# Nanobody design against a Sandaracinus amylolyticus two-component hybrid sensor and regulator

Target sequence, possibly a single domain of the protein: MQLEGITALVVDDHRDTLELAGMVLEWDGAHVLEAKSAEEALKLLDRNVVDVVVCDIYLPRLDGRAFVRELRRRHDQKREIPALAVSGDADPERVQLALDAGFDKFQAKPLDTDVLVEQVRRLVGR

Starting nanobody, numbered sequentially along the chain: DVQLVESGGGLVQPGGSLRLSCAASESIVADHIMAWYRQGPGEQRELVAVIATGGYALYADSVKGRFTISRDNAKNMVYLLMSNLRPEDTAVYYCNRYRRGPWGQGTQVTVSS

Structure prediction before any mutation:
Amino acid sequence: MQLEGITALVVDDHRDTLELAGMVLEWDGAHVLEAKSAEEALKLLDRNVVDVVVCDIYLPRLDGRAFVRELRRRHDQKREIPALAVSGDADPERVQLALDAGFDKFQAKPLDTDVLVEQVRRLVGR
Amino acid sequence: DVQLVESGGGLVQPGGSLRLSCAASESIVADHIMAWYRQGPGEQRELVAVIATGGYALYADSVKGRFTISRDNAKNMVYLLMSNLRPEDTAVYYCNRYRRGPWGQGTQVTVSS
Repeated sequence: MQLEGITALVVDDHRDTLELAGMVLEWDGAHVLEAKSAEEALKLLDRNVVDVVVCDIYLPRLDGRAFVRELRRRHDQKREIPALAVSGDADPERVQLALDAGFDKFQAKPLDTDVLVEQVRRLVGR
Repeated sequence: DVQLVESGGGLVQPGGSLRLSCAASESIVADHIMAWYRQGPGEQRELVAVIATGGYALYADSVKGRFTISRDNAKNMVYLLMSNLRPEDTAVYYCNRYRRGPWGQGTQVTVSS
């Protein structure tokens, strides 16, 4: 299992995306924490070891860019957790906005499950 | 609380087919990712196939192209259609919610020439 011992936080307000991403990462050995909002995700980060974040850009209230800015503003080692942005909008300008906000990589929806696993693997140094 | 009853196993020749069924004691299938696991002699229980609530399925490499997982939410059933069976598929097969117990008795599949 390529992700054994890795904890991933998946953030998306849509059940189907959370379920698919979570199932695919768990299939390869990850422990998955799920959040339906940026607020929930930030609380999970406070309470858990997290090795990688997979976060939808479009979330209610605090969007994914606001989420990753908060992550990068932390005063502990968690500010360095690699973060993958996911979105249905792959316009190059929007991709750049996500990277500028603090995401390390971007993947377009609908998620390619092989690509998702590969990007997460690379982000965690596997 | 939730009981899962697996059935449909048996003795089959290599290249044969079997259809396994899983009946849940409560209406839980529609709301959960469901999975088939198997445990061969002296081995740990391993994940064989998983099916999301929306029908997306994943398979272990050893069974891709030969096994098909499906769900019938109205009947609260999960199925595993196994084709082109091989001796290494010999195991007790278990159905459950993905990554959860408790476990039923399973159903024995034996592939022998």

All structures and changes in binding described here were computed, not measured.

## CDR1 and CDR2 along the target's R15–W27 helix

The first trial made D31Y+T53Q in the nanobody. D31 in CDR1 only grazed target R15, while T53 in CDR2 lay against target E19 and held it with hydrogen bonds, including one through the backbone. Predicted affinity fell, and the starting sequence remained the working design. The variant could not be placed reliably. The longer glutamine may have spoiled the fit to E19, though the tyrosine could also have been responsible.

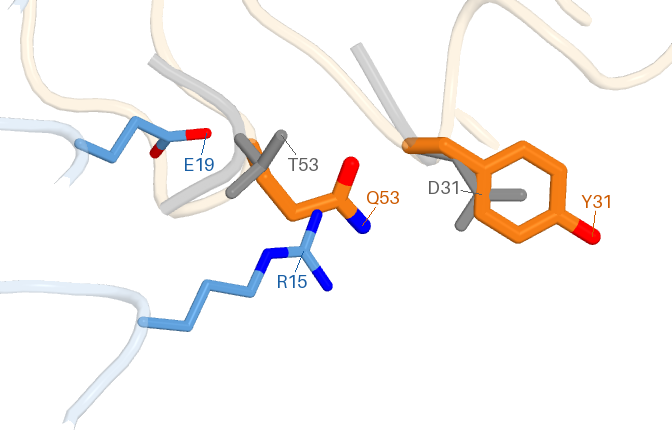
D31Y+T53Q laid onto the earlier pose near target R15 and E19, with old side chains gray, new ones orange and target residues blue. In every panel, a dashed line is a polar contact in that particular model; some don't hold up in repeat predictions, and the text doesn't count them.

Trial 2 was V50A+A52S in CDR2, where V50 touched target M23 and W27 and A52 touched M23. The pair was predicted to bind more tightly and became the working design. A50 kept only W27, and S52 stayed on M23. Binder Y98 gained contact with W27 and a hydrogen bond to the M23 backbone. Trimming position 50 may have let that ring settle closer, but neither substitution was tested alone.

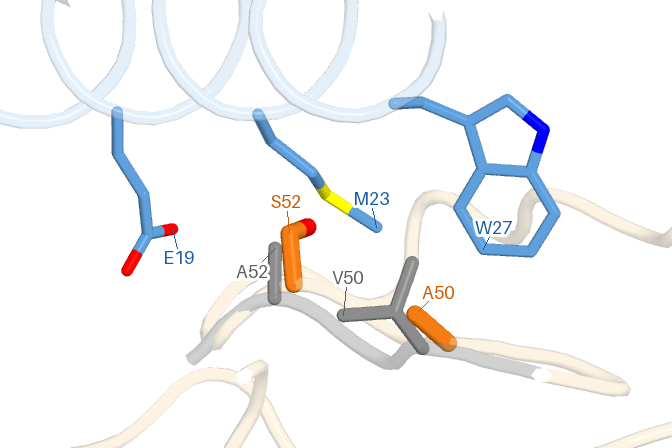
V50A+A52S with target E19, M23 and W27.

Y56W came next, replacing a CDR2 tyrosine that touched target L20 and T113 and hydrogen-bonded to the latter. This was a poorer predicted binder and was dropped. W56 reached only L20, and binder A50 and Y98 both lost target W27, although Y98 gained a hydrogen bond and R99 a salt bridge to target E26. The larger ring probably shifted the nanobody, trading nonpolar contact for less useful polar bonds.

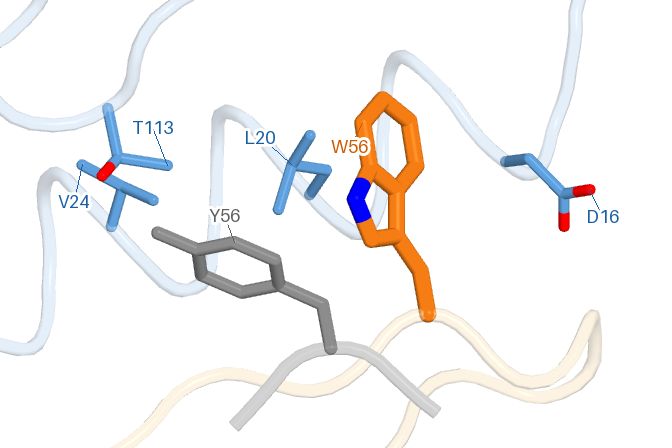
Y56W with target D16, L20, V24 and T113.

Trial 4, S52L, changed the serine resting on target M23. Predicted affinity fell sharply, and no dependable binding pose emerged. Leucine suits methionine chemically, so the likely problem was a lack of room.

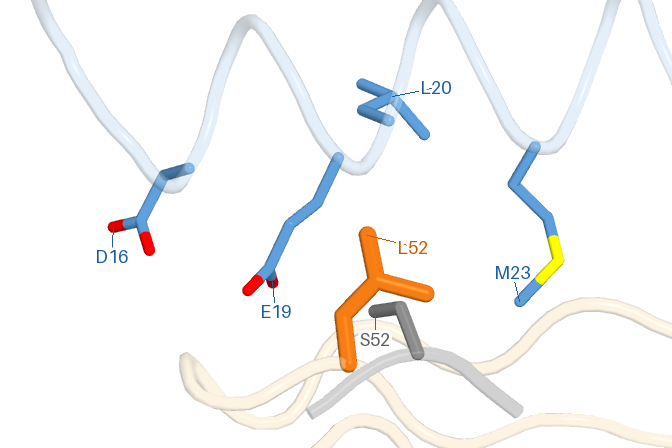
S52L with target D16, E19, L20 and M23.

## CDR2 and CDR3 around target M23, E26 and W27

Trial 5 combined A50Q+L58A+Y98W. A50 touched target W27, and L58 in CDR2 covered M23, V24 and W27. Y98 in CDR3 contacted M23, E26 and W27 and hydrogen-bonded to the backbones of M23 and W27. The variant was predicted to bind far more weakly and was discarded. Its placement was uncertain. Adding polarity, removing a leucine and enlarging a ring could each have disturbed this largely nonpolar patch.

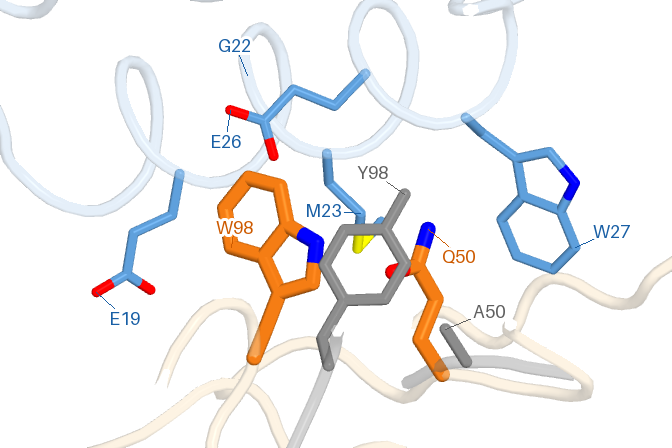
A50Q and Y98W with target E19, G22, M23, E26 and W27.

I51W altered a CDR2 residue that only brushed target M23. It gave a much poorer predicted binder and was not kept. W51 made no lasting target contact, binder Y56 lost target T113, and A50 moved from W27 to M23. The Y98 and R99 bonds to E26 reappeared. Position 51 usually faces into the nanobody fold, so tryptophan may have displaced the loop from within.

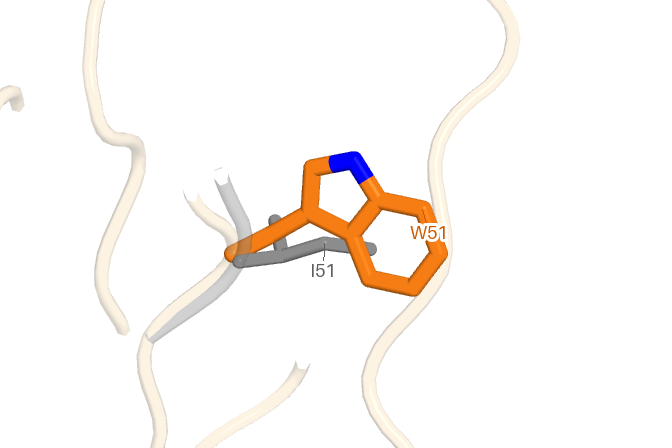
I51W, with the old binder laid onto the new pose and no target residue close enough to draw.

Trial 7, Y98L, removed the ring that spanned target M23, E26 and W27, along with its backbone hydrogen bonds. Predicted affinity was essentially unchanged, and the working design kept Y98. L98 still touched M23 and E26, while binder Y56 lost its hydrogen bond to target T113. These hydrogen bonds apparently mattered little as long as a nonpolar side chain filled position 98.

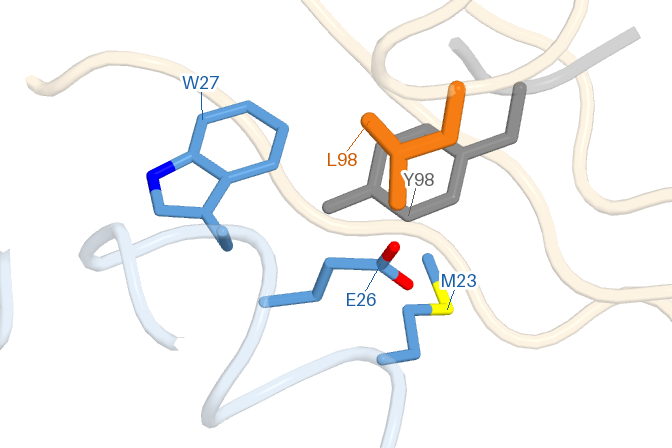
Y98L with target M23, E26 and W27.

In R99L, the outgoing CDR3 arginine lay against target E26 and hydrogen-bonded to its backbone. Predicted affinity rose, and L99 joined the working design. Leucine kept the E26 contact without the hydrogen bond. The contacts alone do not explain the gain, but leucine may cover the glutamate's carbon atoms with less cost in lost water and flexibility.

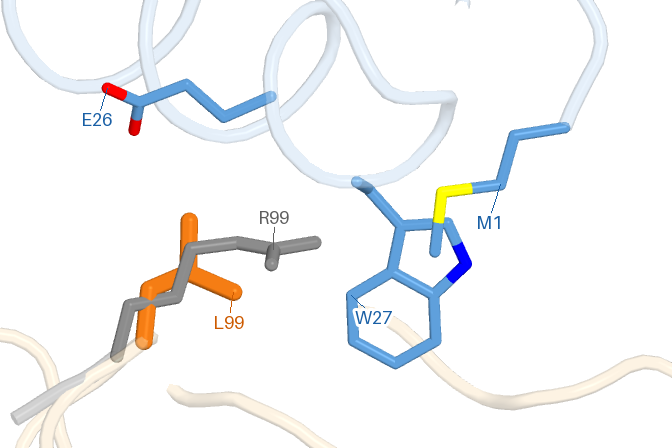
R99L with target M1, E26 and W27.

## The CDR2 face and its CDR3 neighbors

Trial 9 made A50V+S52L, at the residues touching target W27 and M23, respectively. The result was predicted to bind much more weakly and was set aside. No reliable complex was obtained. S52L had behaved this way alone, so it probably sufficed to explain the loss.

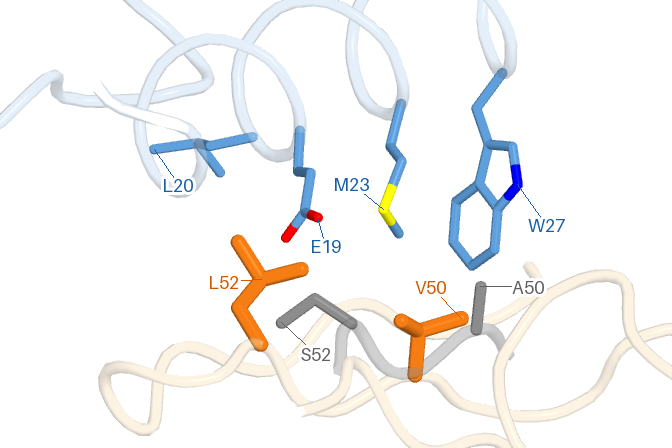
A50V+S52L with target E19, L20, M23 and W27.

S52R placed arginine at the same site over target M23. Predicted affinity fell steeply, so serine stayed. The pose was again undetermined. Although target E19 offered an opposite charge nearby, arginine, like leucine, was probably too large.

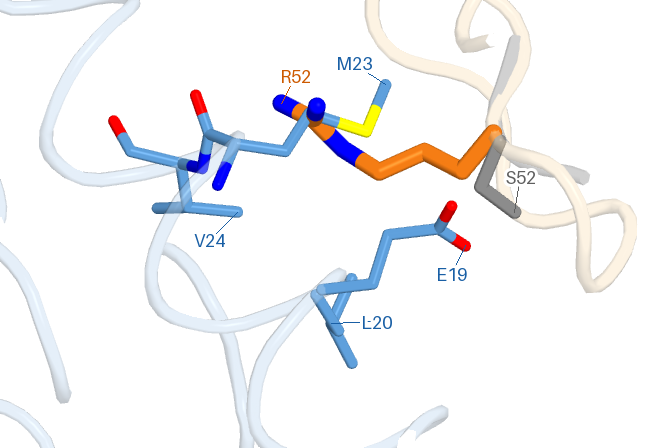
S52R laid onto the earlier pose near target E19, L20, M23 and V24.

Trial 11 was G54A+Y56D+Y98F. G54 in CDR2 scarcely reached target E19, Y56 contacted L20 and hydrogen-bonded to T113, and Y98 retained its contacts and backbone bonds around M23, E26 and W27. The combination was a better predicted binder and became the working design. A54 reached target D16, D56 kept only L20, and S52 gained E19. F98 preserved the ring's contacts without hydrogen bonds, consistent with Y98L. CDR2 may have sat closer to the helix, but the gain could not be assigned to one substitution.

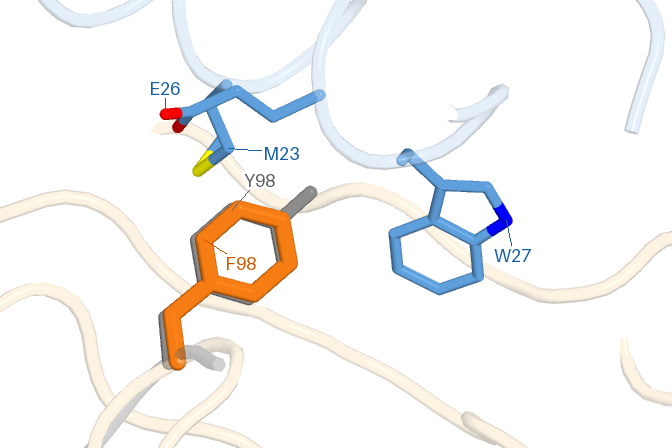
Y98F with target M23, E26 and W27.

A50F+S52H+L99F followed. A50 touched target W27, S52 touched E19 and M23, and L99 touched E26. The variant was predicted to bind far more weakly and was rejected. It had no well-defined position on the target. Crowding at 52 would fit the earlier trials, though either phenylalanine could have contributed.

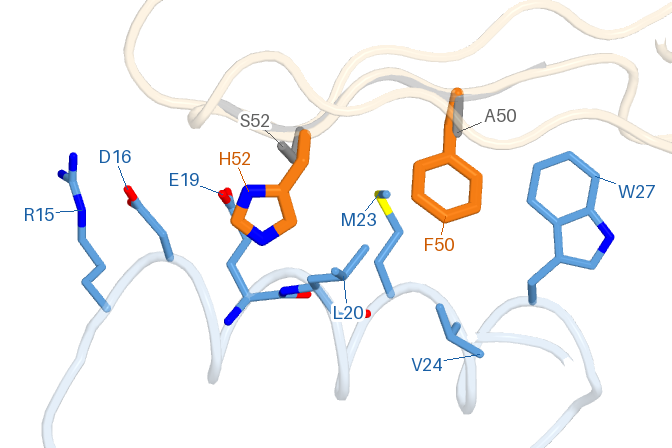
A50F and S52H laid onto the earlier pose near target residues including E19, M23 and W27.

Trial 13, I51K+L99Y, changed the isoleucine at the fringe of target M23 and the leucine on E26. Predicted affinity fell a long way, leaving the working design unchanged. The model found no convincing pose. A charge at the probably inward-facing position 51 may have unsettled CDR2, but the tyrosine's effect was not isolated.

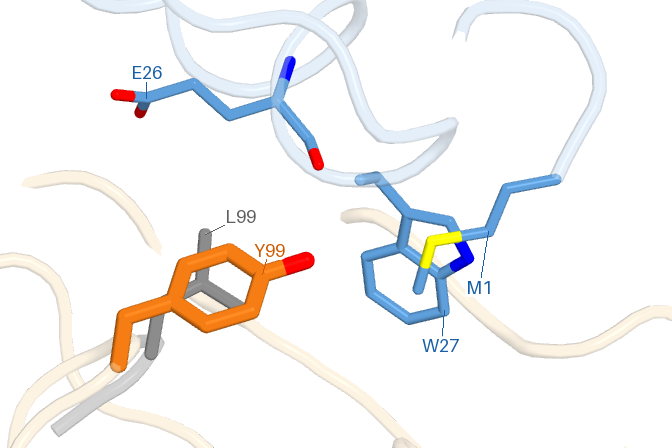
L99Y laid onto the earlier pose near target M1, E26 and W27.

F98R replaced the ring lying across target M23, E26 and W27. It was a far poorer predicted binder and was not carried forward. Its contacts could not be established. Since tyrosine, leucine and phenylalanine had all been tolerated, the likely cost was a charge against M23 and W27 that nearby E26 could not offset.

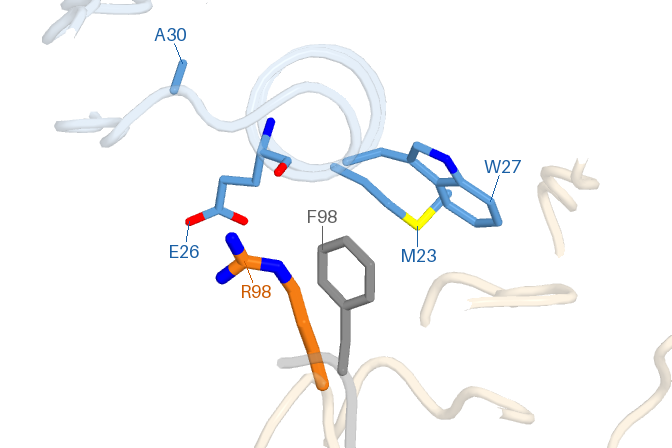
F98R laid onto the earlier pose near target M23, E26, W27 and A30.

## Contacts around target E19 and M23

Trial 15 combined T53A+L58A+F98Y. T53 hydrogen-bonded to target E19, L58 covered M23, V24 and W27, and F98 spanned M23, E26 and W27. Predicted affinity fell heavily, and the variant was dropped. No trustworthy pose resulted. Tyrosine had already been tolerated at 98, so the likelier cause was losing the threonine hydroxyl, the leucine's coverage or both.

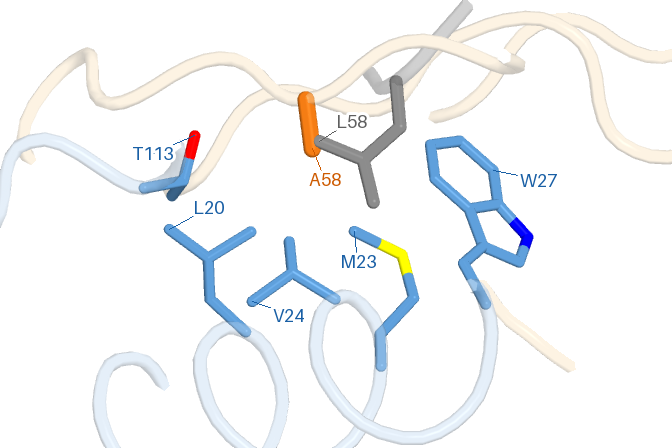
L58A with target L20, M23, V24, W27 and T113.

Trial 16 made H32Y+I33L in CDR1. H32 had no persistent target contact, while I33 touched target E19 and M23. The pair was predicted to bind more weakly and was not adopted. Y32 stayed off the target and L33 kept the same partners, while binder S52 lost E19 and A50 gained M23. These small shifts did not clearly explain the loss.

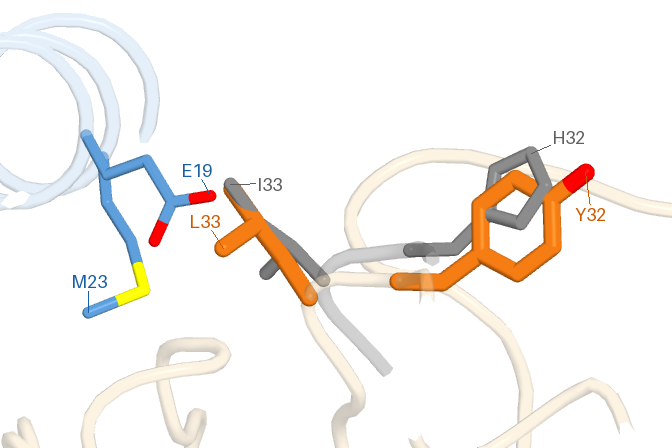
H32Y+I33L with target E19 and M23.

## The complete interface

The best design was the one from trial 11, carrying V50A+A52S+G54A+Y56D+Y98F+R99L. It was predicted to bind far more tightly than the start, with a confidently modelled interface.

Final sequence: DVQLVESGGGLVQPGGSLRLSCAASESIVADHIMAWYRQGPGEQRELVAAISTAGDALYADSVKGRFTISRDNAKNMVYLLMSNLRPEDTAVYYCNRFLRGPWGQGTQVTVSS

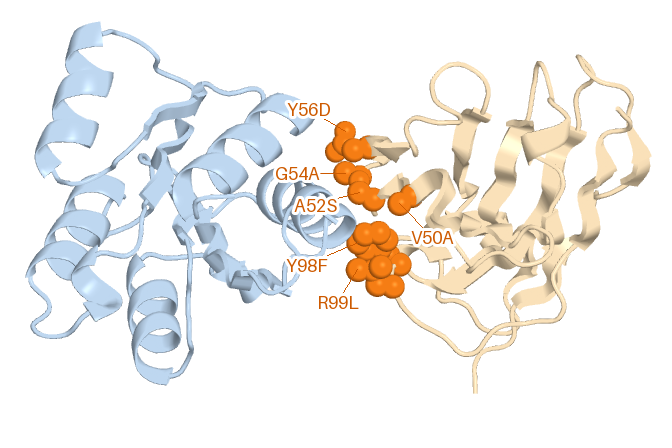
The final complex, with the target pale blue, the binder pale orange and side chains that differ from the start as orange spheres.

The predictions favored nonpolar coverage of target M23, V24 and W27, shared among binder I33, framework L47, A50, L58 and F98. Position 98 accepted leucine, tyrosine or phenylalanine, and leucine was preferred to arginine at 99 beside target E26. They also favored small residues at 50 and 52. T53 supplied the hydrogen bonds to target E19, while A54 and D56 touched D16 and L20, and the bond to T113 appeared dispensable.

The predictions argued against bulk at 52, tryptophan at 56, arginine at 98 and replacing I51 with a large or charged residue. Changing T53 or shortening L58 also looked unfavorable, although both were tried only in combinations. Overall, a close nonpolar fit along the helix was favored over extra charge pairing with its glutamates.